# Side-chain choices in a minibinder against a bacterial four-helix bundle protein

The target is a bacterial four-helix bundle protein, or possibly one domain of it: MLKKNILYEKTFKFSVRIVKLYKYLIDYRKEYVISKQILRSGTSIGANVKEGIVAQSKRDFLSKMYIALKEASETEYWLELLKETGYIDGKMFNSIIEDCKEISKILCATVRTTKERI

The starting design is a minibinder of 67 residues: MEEIEKILERVKNNPEALRAFLKALRKIEKYYMFKELRDGSLPEDEEEFLEFIQRLVKEAREILAKM

The site is mostly helical. Target residues R17, K20, L21, K23, Y24, D27 and Y28 form one part, and D89, K91, M92, S95 and I96 form the other, with D89 in a loop. The binder meets them with its second helix, from R26 to R38.

Every structure and outcome here is a computed prediction, and none comes from a binding measurement. Each variant is made from the best design so far and compared with it. Mutations are always in the binder.

## Around target Y28

The first variant changes E to D at position 29, and it ranks higher. Both acids hydrogen-bond to target Y28 and rest against it, so the contacts do not explain the gain. Aspartate is one methylene shorter and may give up less freedom in holding the same arrangement. D29 is carried forward.

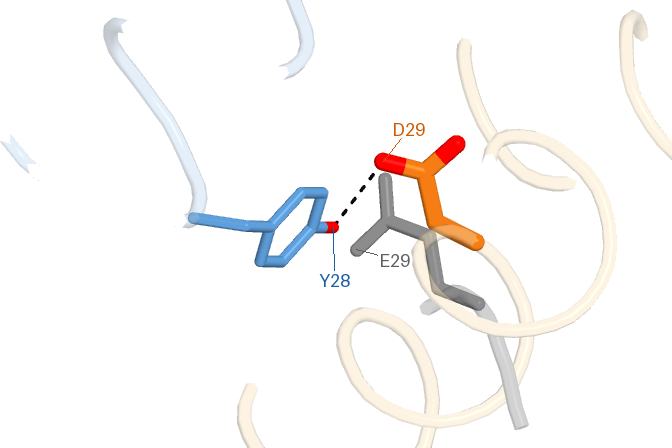
E to D at position 29 beside target Y28, with the old side chain in gray, the new one in orange and the target in blue. In every panel, a dashed line is a polar contact in that particular model; some don't hold up in repeat predictions, and the text doesn't count them.

Next door, K to I at position 30 is predicted to be strongly deleterious. The binder's lysine lies against target Y28, whereas the isoleucine variant cannot be placed reliably on the target. A short, β-branched hydrocarbon probably substitutes poorly for a long, flexible chain with a charged tip.

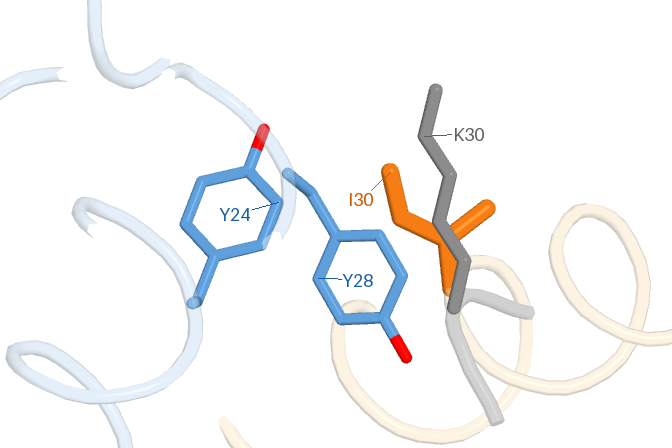
K to I at position 30, shown with target Y24 and Y28.

## The hydrophobic patch and its flanks

With L to F at position 37, computed binding goes down sharply. Leucine nestles among target K20, L21, Y24 and M92, while its backbone hydrogen-bonds to target R17. With phenylalanine, no dependable bound arrangement emerges. Both residues are hydrophobic, which suggests that the difficulty is the size or flat shape of the ring.

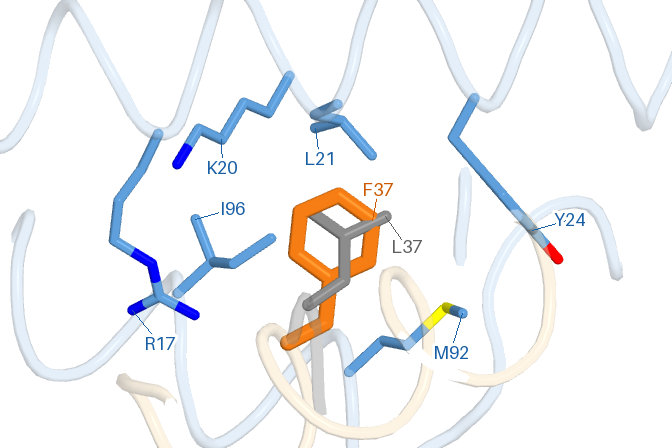
L to F at position 37 among target R17, K20, L21, Y24, M92 and I96.

The next variant combines Y to F at position 32 with D to N at position 39, and the modelled interface improves. Neither aromatic residue at 32 makes lasting contact with the target. Binder D39 only grazes target S95, and N39 brushes both K91 and S95. Such light contacts offer no clear explanation, and neither mutation can be credited separately. Both are kept.

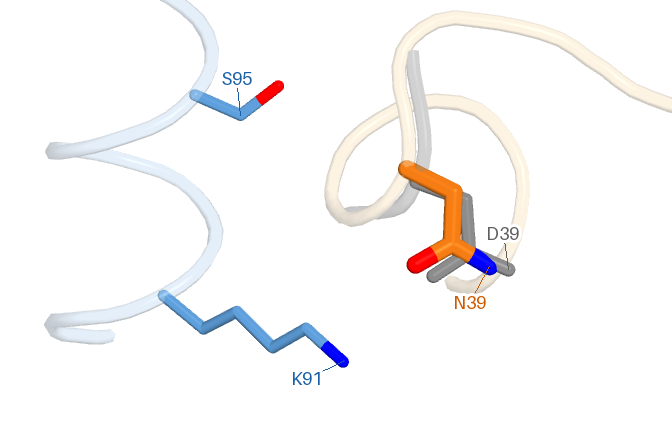
D to N at position 39, near target K91 and S95.

Changing R to W at position 26 makes the design rank far lower. Arginine hydrogen-bonds to the backbone of target D27 and leans on target Y28, although it also sits near the like charge of target K30. Tryptophan retains only the hydrogen bond from its own backbone to Y28. The lost contacts need not be the cause: a bulky, uncharged ring may simply suit this polar edge badly.

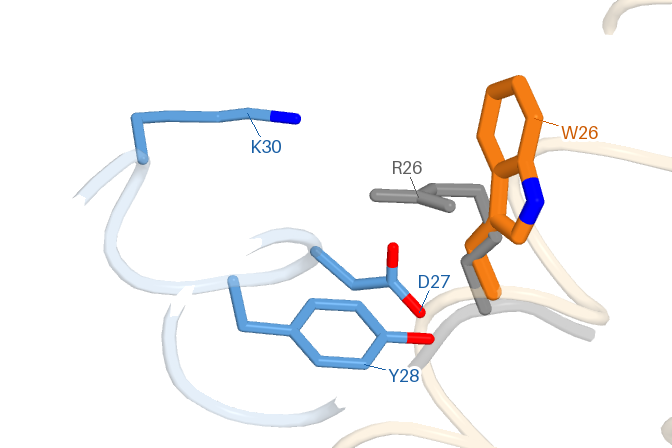
R to W at position 26, with target D27, Y28 and K30.

L to R at position 37 is predicted to be severely damaging. Leucine's fit against target L21, Y24 and M92 gives way to a complex too uncertain to interpret. A likely reason is the cost of pushing a long, charged side chain into a largely nonpolar patch.

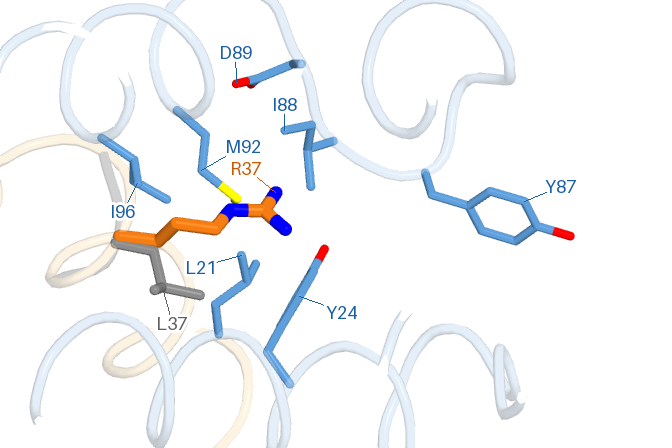
L to R at position 37, overlaid on the earlier design's pose, with target L21, Y24, Y87, I88, D89, M92 and I96.

When the mutation is R to I at position 38, the modelled interface deteriorates greatly. In the best design so far, arginine lies along target D89, K91 and M92 and forms a salt bridge with D89, despite the nearby positive charge of K91. Isoleucine keeps only the packing against K91 and a backbone hydrogen bond to target S95. It appears to lack both the reach and the charge this flank favors.

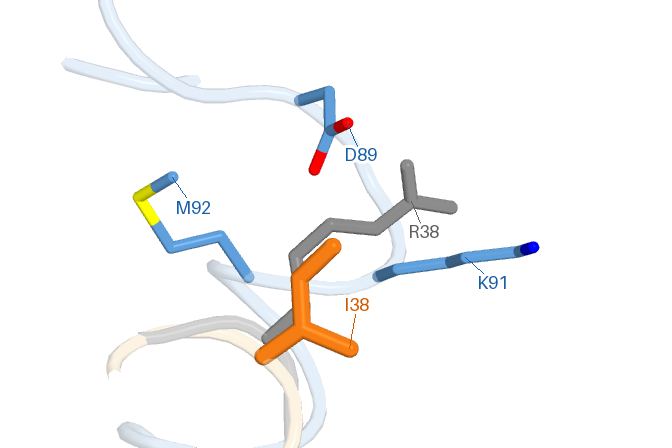
R to I at position 38, facing target D89, K91 and M92.

R to D at position 38 ranks lower. Aspartate still touches target K91, but it sets a negative charge beside target D89, arginine's salt-bridge partner. The contact with target M92 and the backbone bond to target S95 also disappear. Charge reversal plausibly contributes, although the contacts do not explain why the penalty is smaller than with isoleucine.

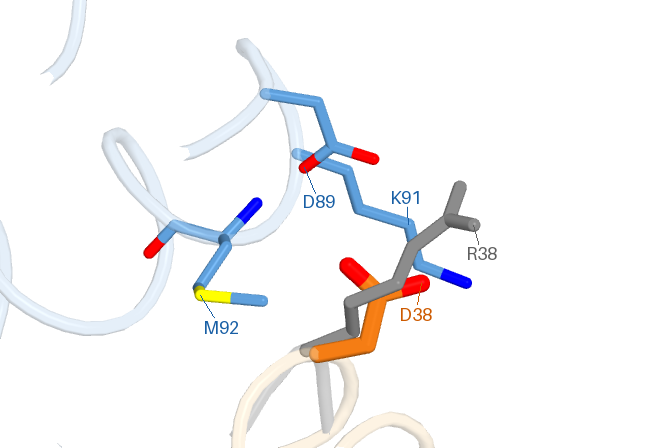
R to D at position 38, with target D89, K91 and M92.

For R to P at position 26, computed binding drops steeply. Where arginine engages target D27 and Y28, the proline variant has no trustworthy placement at all. Proline lacks a backbone amide hydrogen and restricts backbone geometry, so it may distort the helix that carries the binding residues.

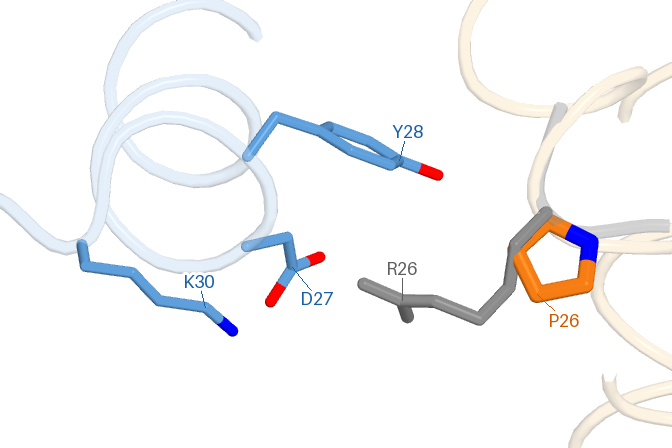
R to P at position 26, near target D27, Y28 and K30.

A variant with L to I at position 37 ranks far lower. Isoleucine touches the same target residues, K20, L21, Y24 and M92, and preserves the backbone bond to target R17, so the contacts alone give no reason. Moving the branch closer to the backbone may spoil the fit or weaken the helix. Even an exchange between isomers can carry a large predicted cost.

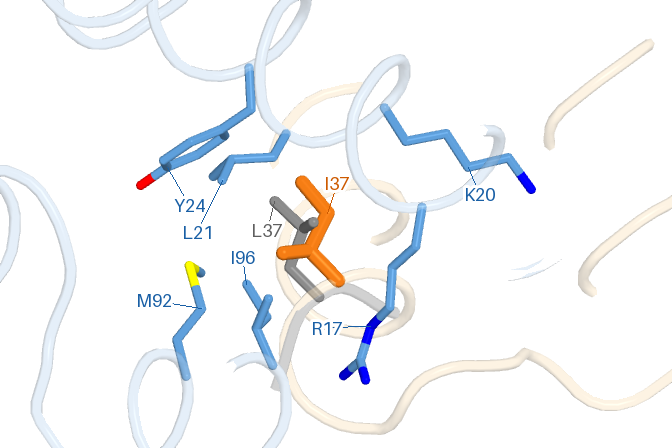
L to I at position 37, surrounded by target R17, K20, L21, Y24, M92 and I96.

R to N at position 38 is predicted to be deleterious. Asparagine keeps the packing against target K91 and M92 and the backbone bond to S95, and it adds a hydrogen bond to the backbone of M92. However, the salt bridge with target D89 is gone, and binder D29 now sits near the like charge of target D27. The new hydrogen bond apparently does not make up the difference.

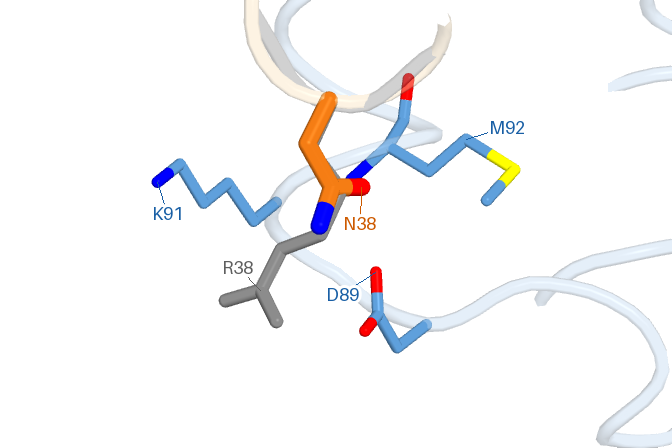
R to N at position 38 beside target D89, K91 and M92.

## Along the target helix from K13 to Y28

Computed binding goes down with K to F at position 30. Lysine contacts target Y28, while the phenyl ring reaches both Y24 and Y28. At the same time, binder R26 stops resting against Y28. The added aromatic contact seems a poor trade for lysine's flexibility and charge.

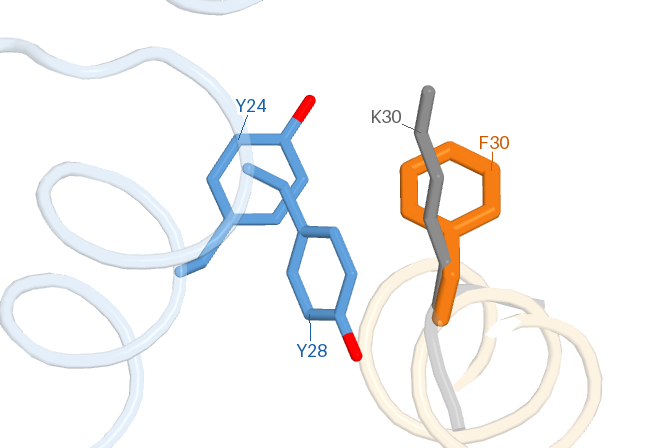
K to F at position 30, next to target Y24 and Y28.

E to D at position 36 is predicted to be neutral. Glutamate both lies against target K20 and forms a salt bridge with it, and the shorter aspartate keeps just the salt bridge. This suggests that the extra packing matters little when the charges still pair. The design keeps E36.

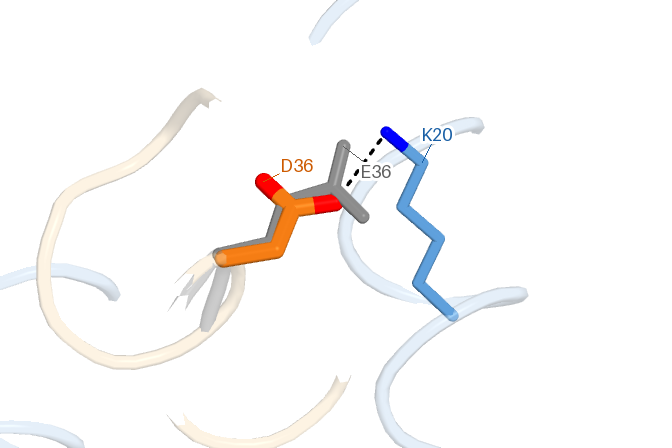
E to D at position 36, opposite target K20.

With K to R at position 30, the ranking is essentially unchanged. Arginine rests against target Y28 as lysine does. Set beside the isoleucine and phenylalanine results, this points to a preference for a long, flexible, positive side chain. The binder retains K30.

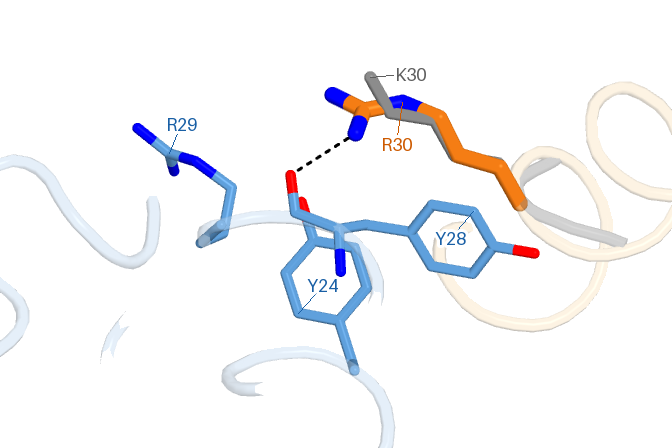
K to R at position 30, with target Y24, Y28 and R29.

In the loop after the binding helix, G to D at position 40 is predicted to be damaging. Glycine only skims target R17 and S95. Aspartate forms salt bridges with target K13 and R17, but it also approaches the negative charge of target D99. That repulsion, or the loss of glycine's backbone freedom, may outweigh the new charge pairs.

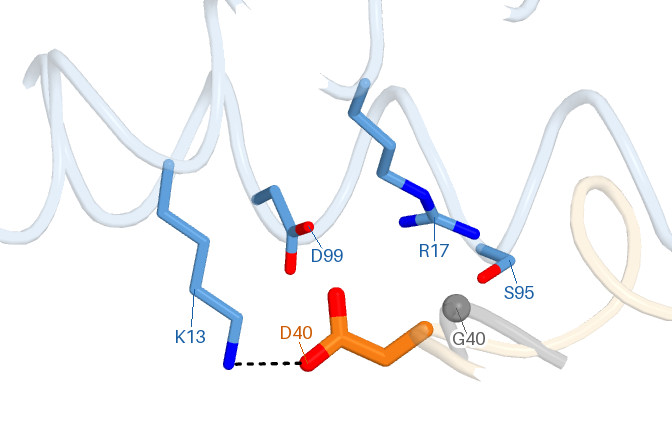
G to D at position 40 among target K13, R17, S95 and D99.

## Between target Y24 and M92

The mutation F to E at position 34 is predicted to be strongly beneficial. Phenylalanine sits against target Y24 and M92. Glutamate maintains both contacts and adds a hydrogen bond to Y24. Elsewhere, binder L37 loses its contact with target K20, and binder R38 is no longer close to the like charge of target K91.

Glutamate probably suits this spot because its methylene groups provide packing while its carboxylate offers a partner for the tyrosine hydroxyl. A position that touches aromatic and nonpolar residues can therefore still favor a polar side chain. This variant becomes the best design so far.

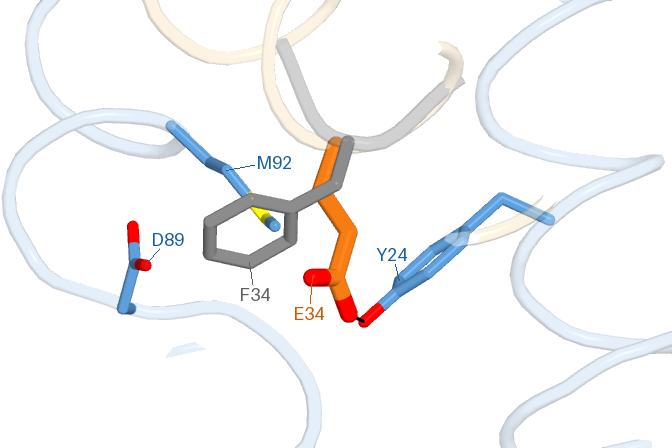
F to E at position 34, shown with target Y24, D89 and M92.

With E34 in place, L to F at position 37 is tried again, and it ranks lower. This time the ring settles against target K20, L21, Y24 and M92, and the backbone bonds to target S95 as well as R17. Its neighbors lose packing, however: binder M33 with target K23, binder E34 with target M92, and binder E36 with target K20. The larger ring seems to fit at the expense of the surrounding helix.

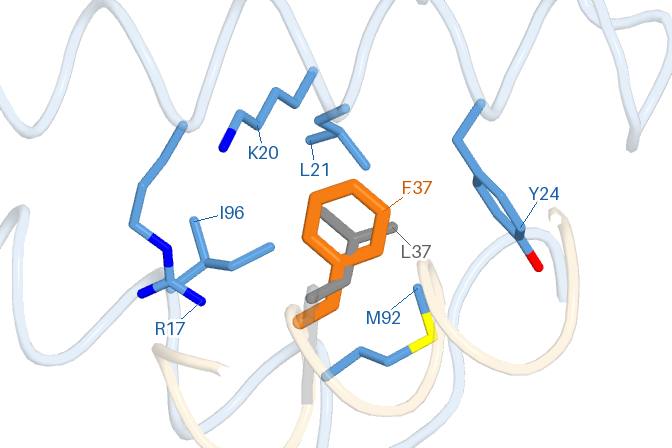
L to F at position 37, drawn with target R17, K20, L21, Y24, M92 and I96.

Pairing L to M at position 37 with R to I at position 38 makes the modelled interface deteriorate. Methionine keeps leucine's contacts and adds a backbone bond to target S95. Isoleucine touches target K91 and M92 but cannot form the salt bridge with D89. Every replacement of binder R38 shares that loss, making it a plausible cause, but this variant does not separate the two mutations.

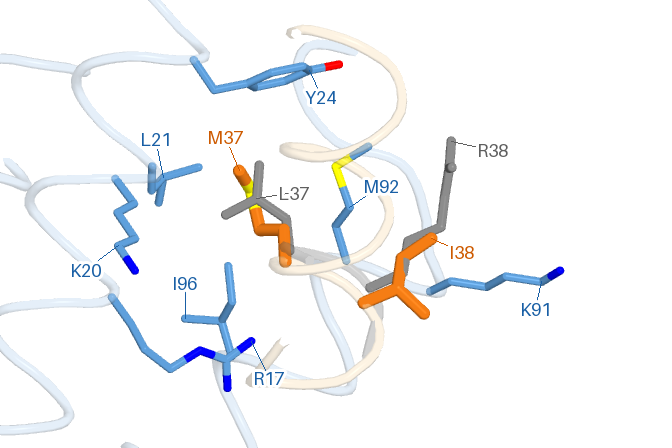
L to M at position 37 and R to I at position 38, with target R17, K20, L21, Y24, K91, M92 and I96.

## The edge at target D27

R to K at position 26 is predicted to be tolerated, with about the same rank. Lysine keeps the backbone bond to target Y28 but gives up arginine's packing there and its hydrogen bond to the backbone of target D27. Tryptophan loses those same contacts and fares far worse, so positive charge or flexibility probably matters more than the contacts themselves. R26 stays.

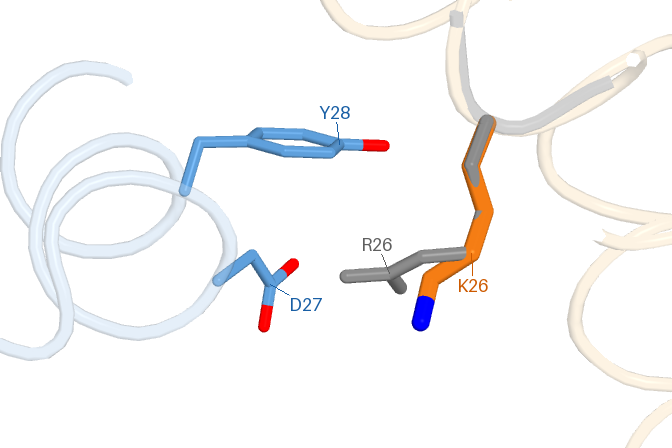
R to K at position 26 beside target D27 and Y28.

## The whole interface

The best design overall carries E to D at position 29, Y to F at position 32, F to E at position 34 and D to N at position 39. It ranks far higher than the start, and its interface is predicted with confidence.

Its sequence is: MEEIEKILERVKNNPEALRAFLKALRKIDKYFMEKELRNGSLPEDEEEFLEFIQRLVKEAREILAKM

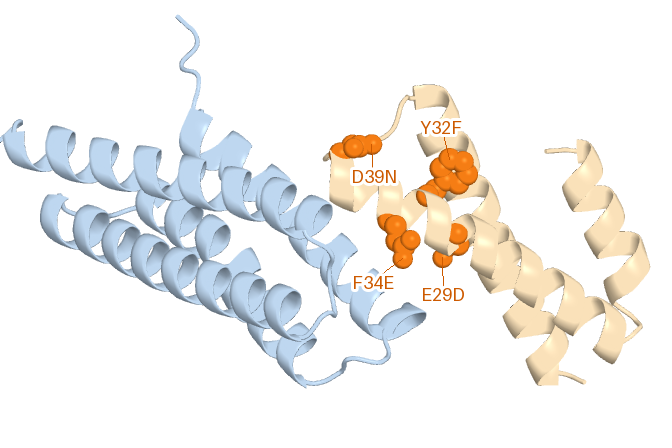
The final complex, with the target in pale blue, the binder in pale orange and the side chains that differ from the start as orange spheres.

The predictions favor a helix with a closely fitted hydrophobic center and polar residues around it. At position 37 they prefer leucine against target L21, Y24 and M92. Binder M33 lies across target K23, Y24 and Y28, although no variant tests it. At position 34, a glutamate that both touches and hydrogen-bonds to target Y24 is strongly preferred to phenylalanine.

Around target Y28, the models favor aspartate at binder position 29 and a flexible, positive residue, either lysine or arginine, at 26 and 30. Toward the other end of the helix, either acid at 36 pairs with target K20, and arginine at 38 reaches target D89.

The choices predicted to weaken binding are phenylalanine, isoleucine or arginine at 37, tryptophan or proline at 26, isoleucine or phenylalanine at 30, shorter neutral or acidic residues at 38, and aspartate in place of the loop glycine at 40. Several of these add contacts and still rank lower, so each new contact is best weighed against the fit, charge and neighboring interactions it may cost.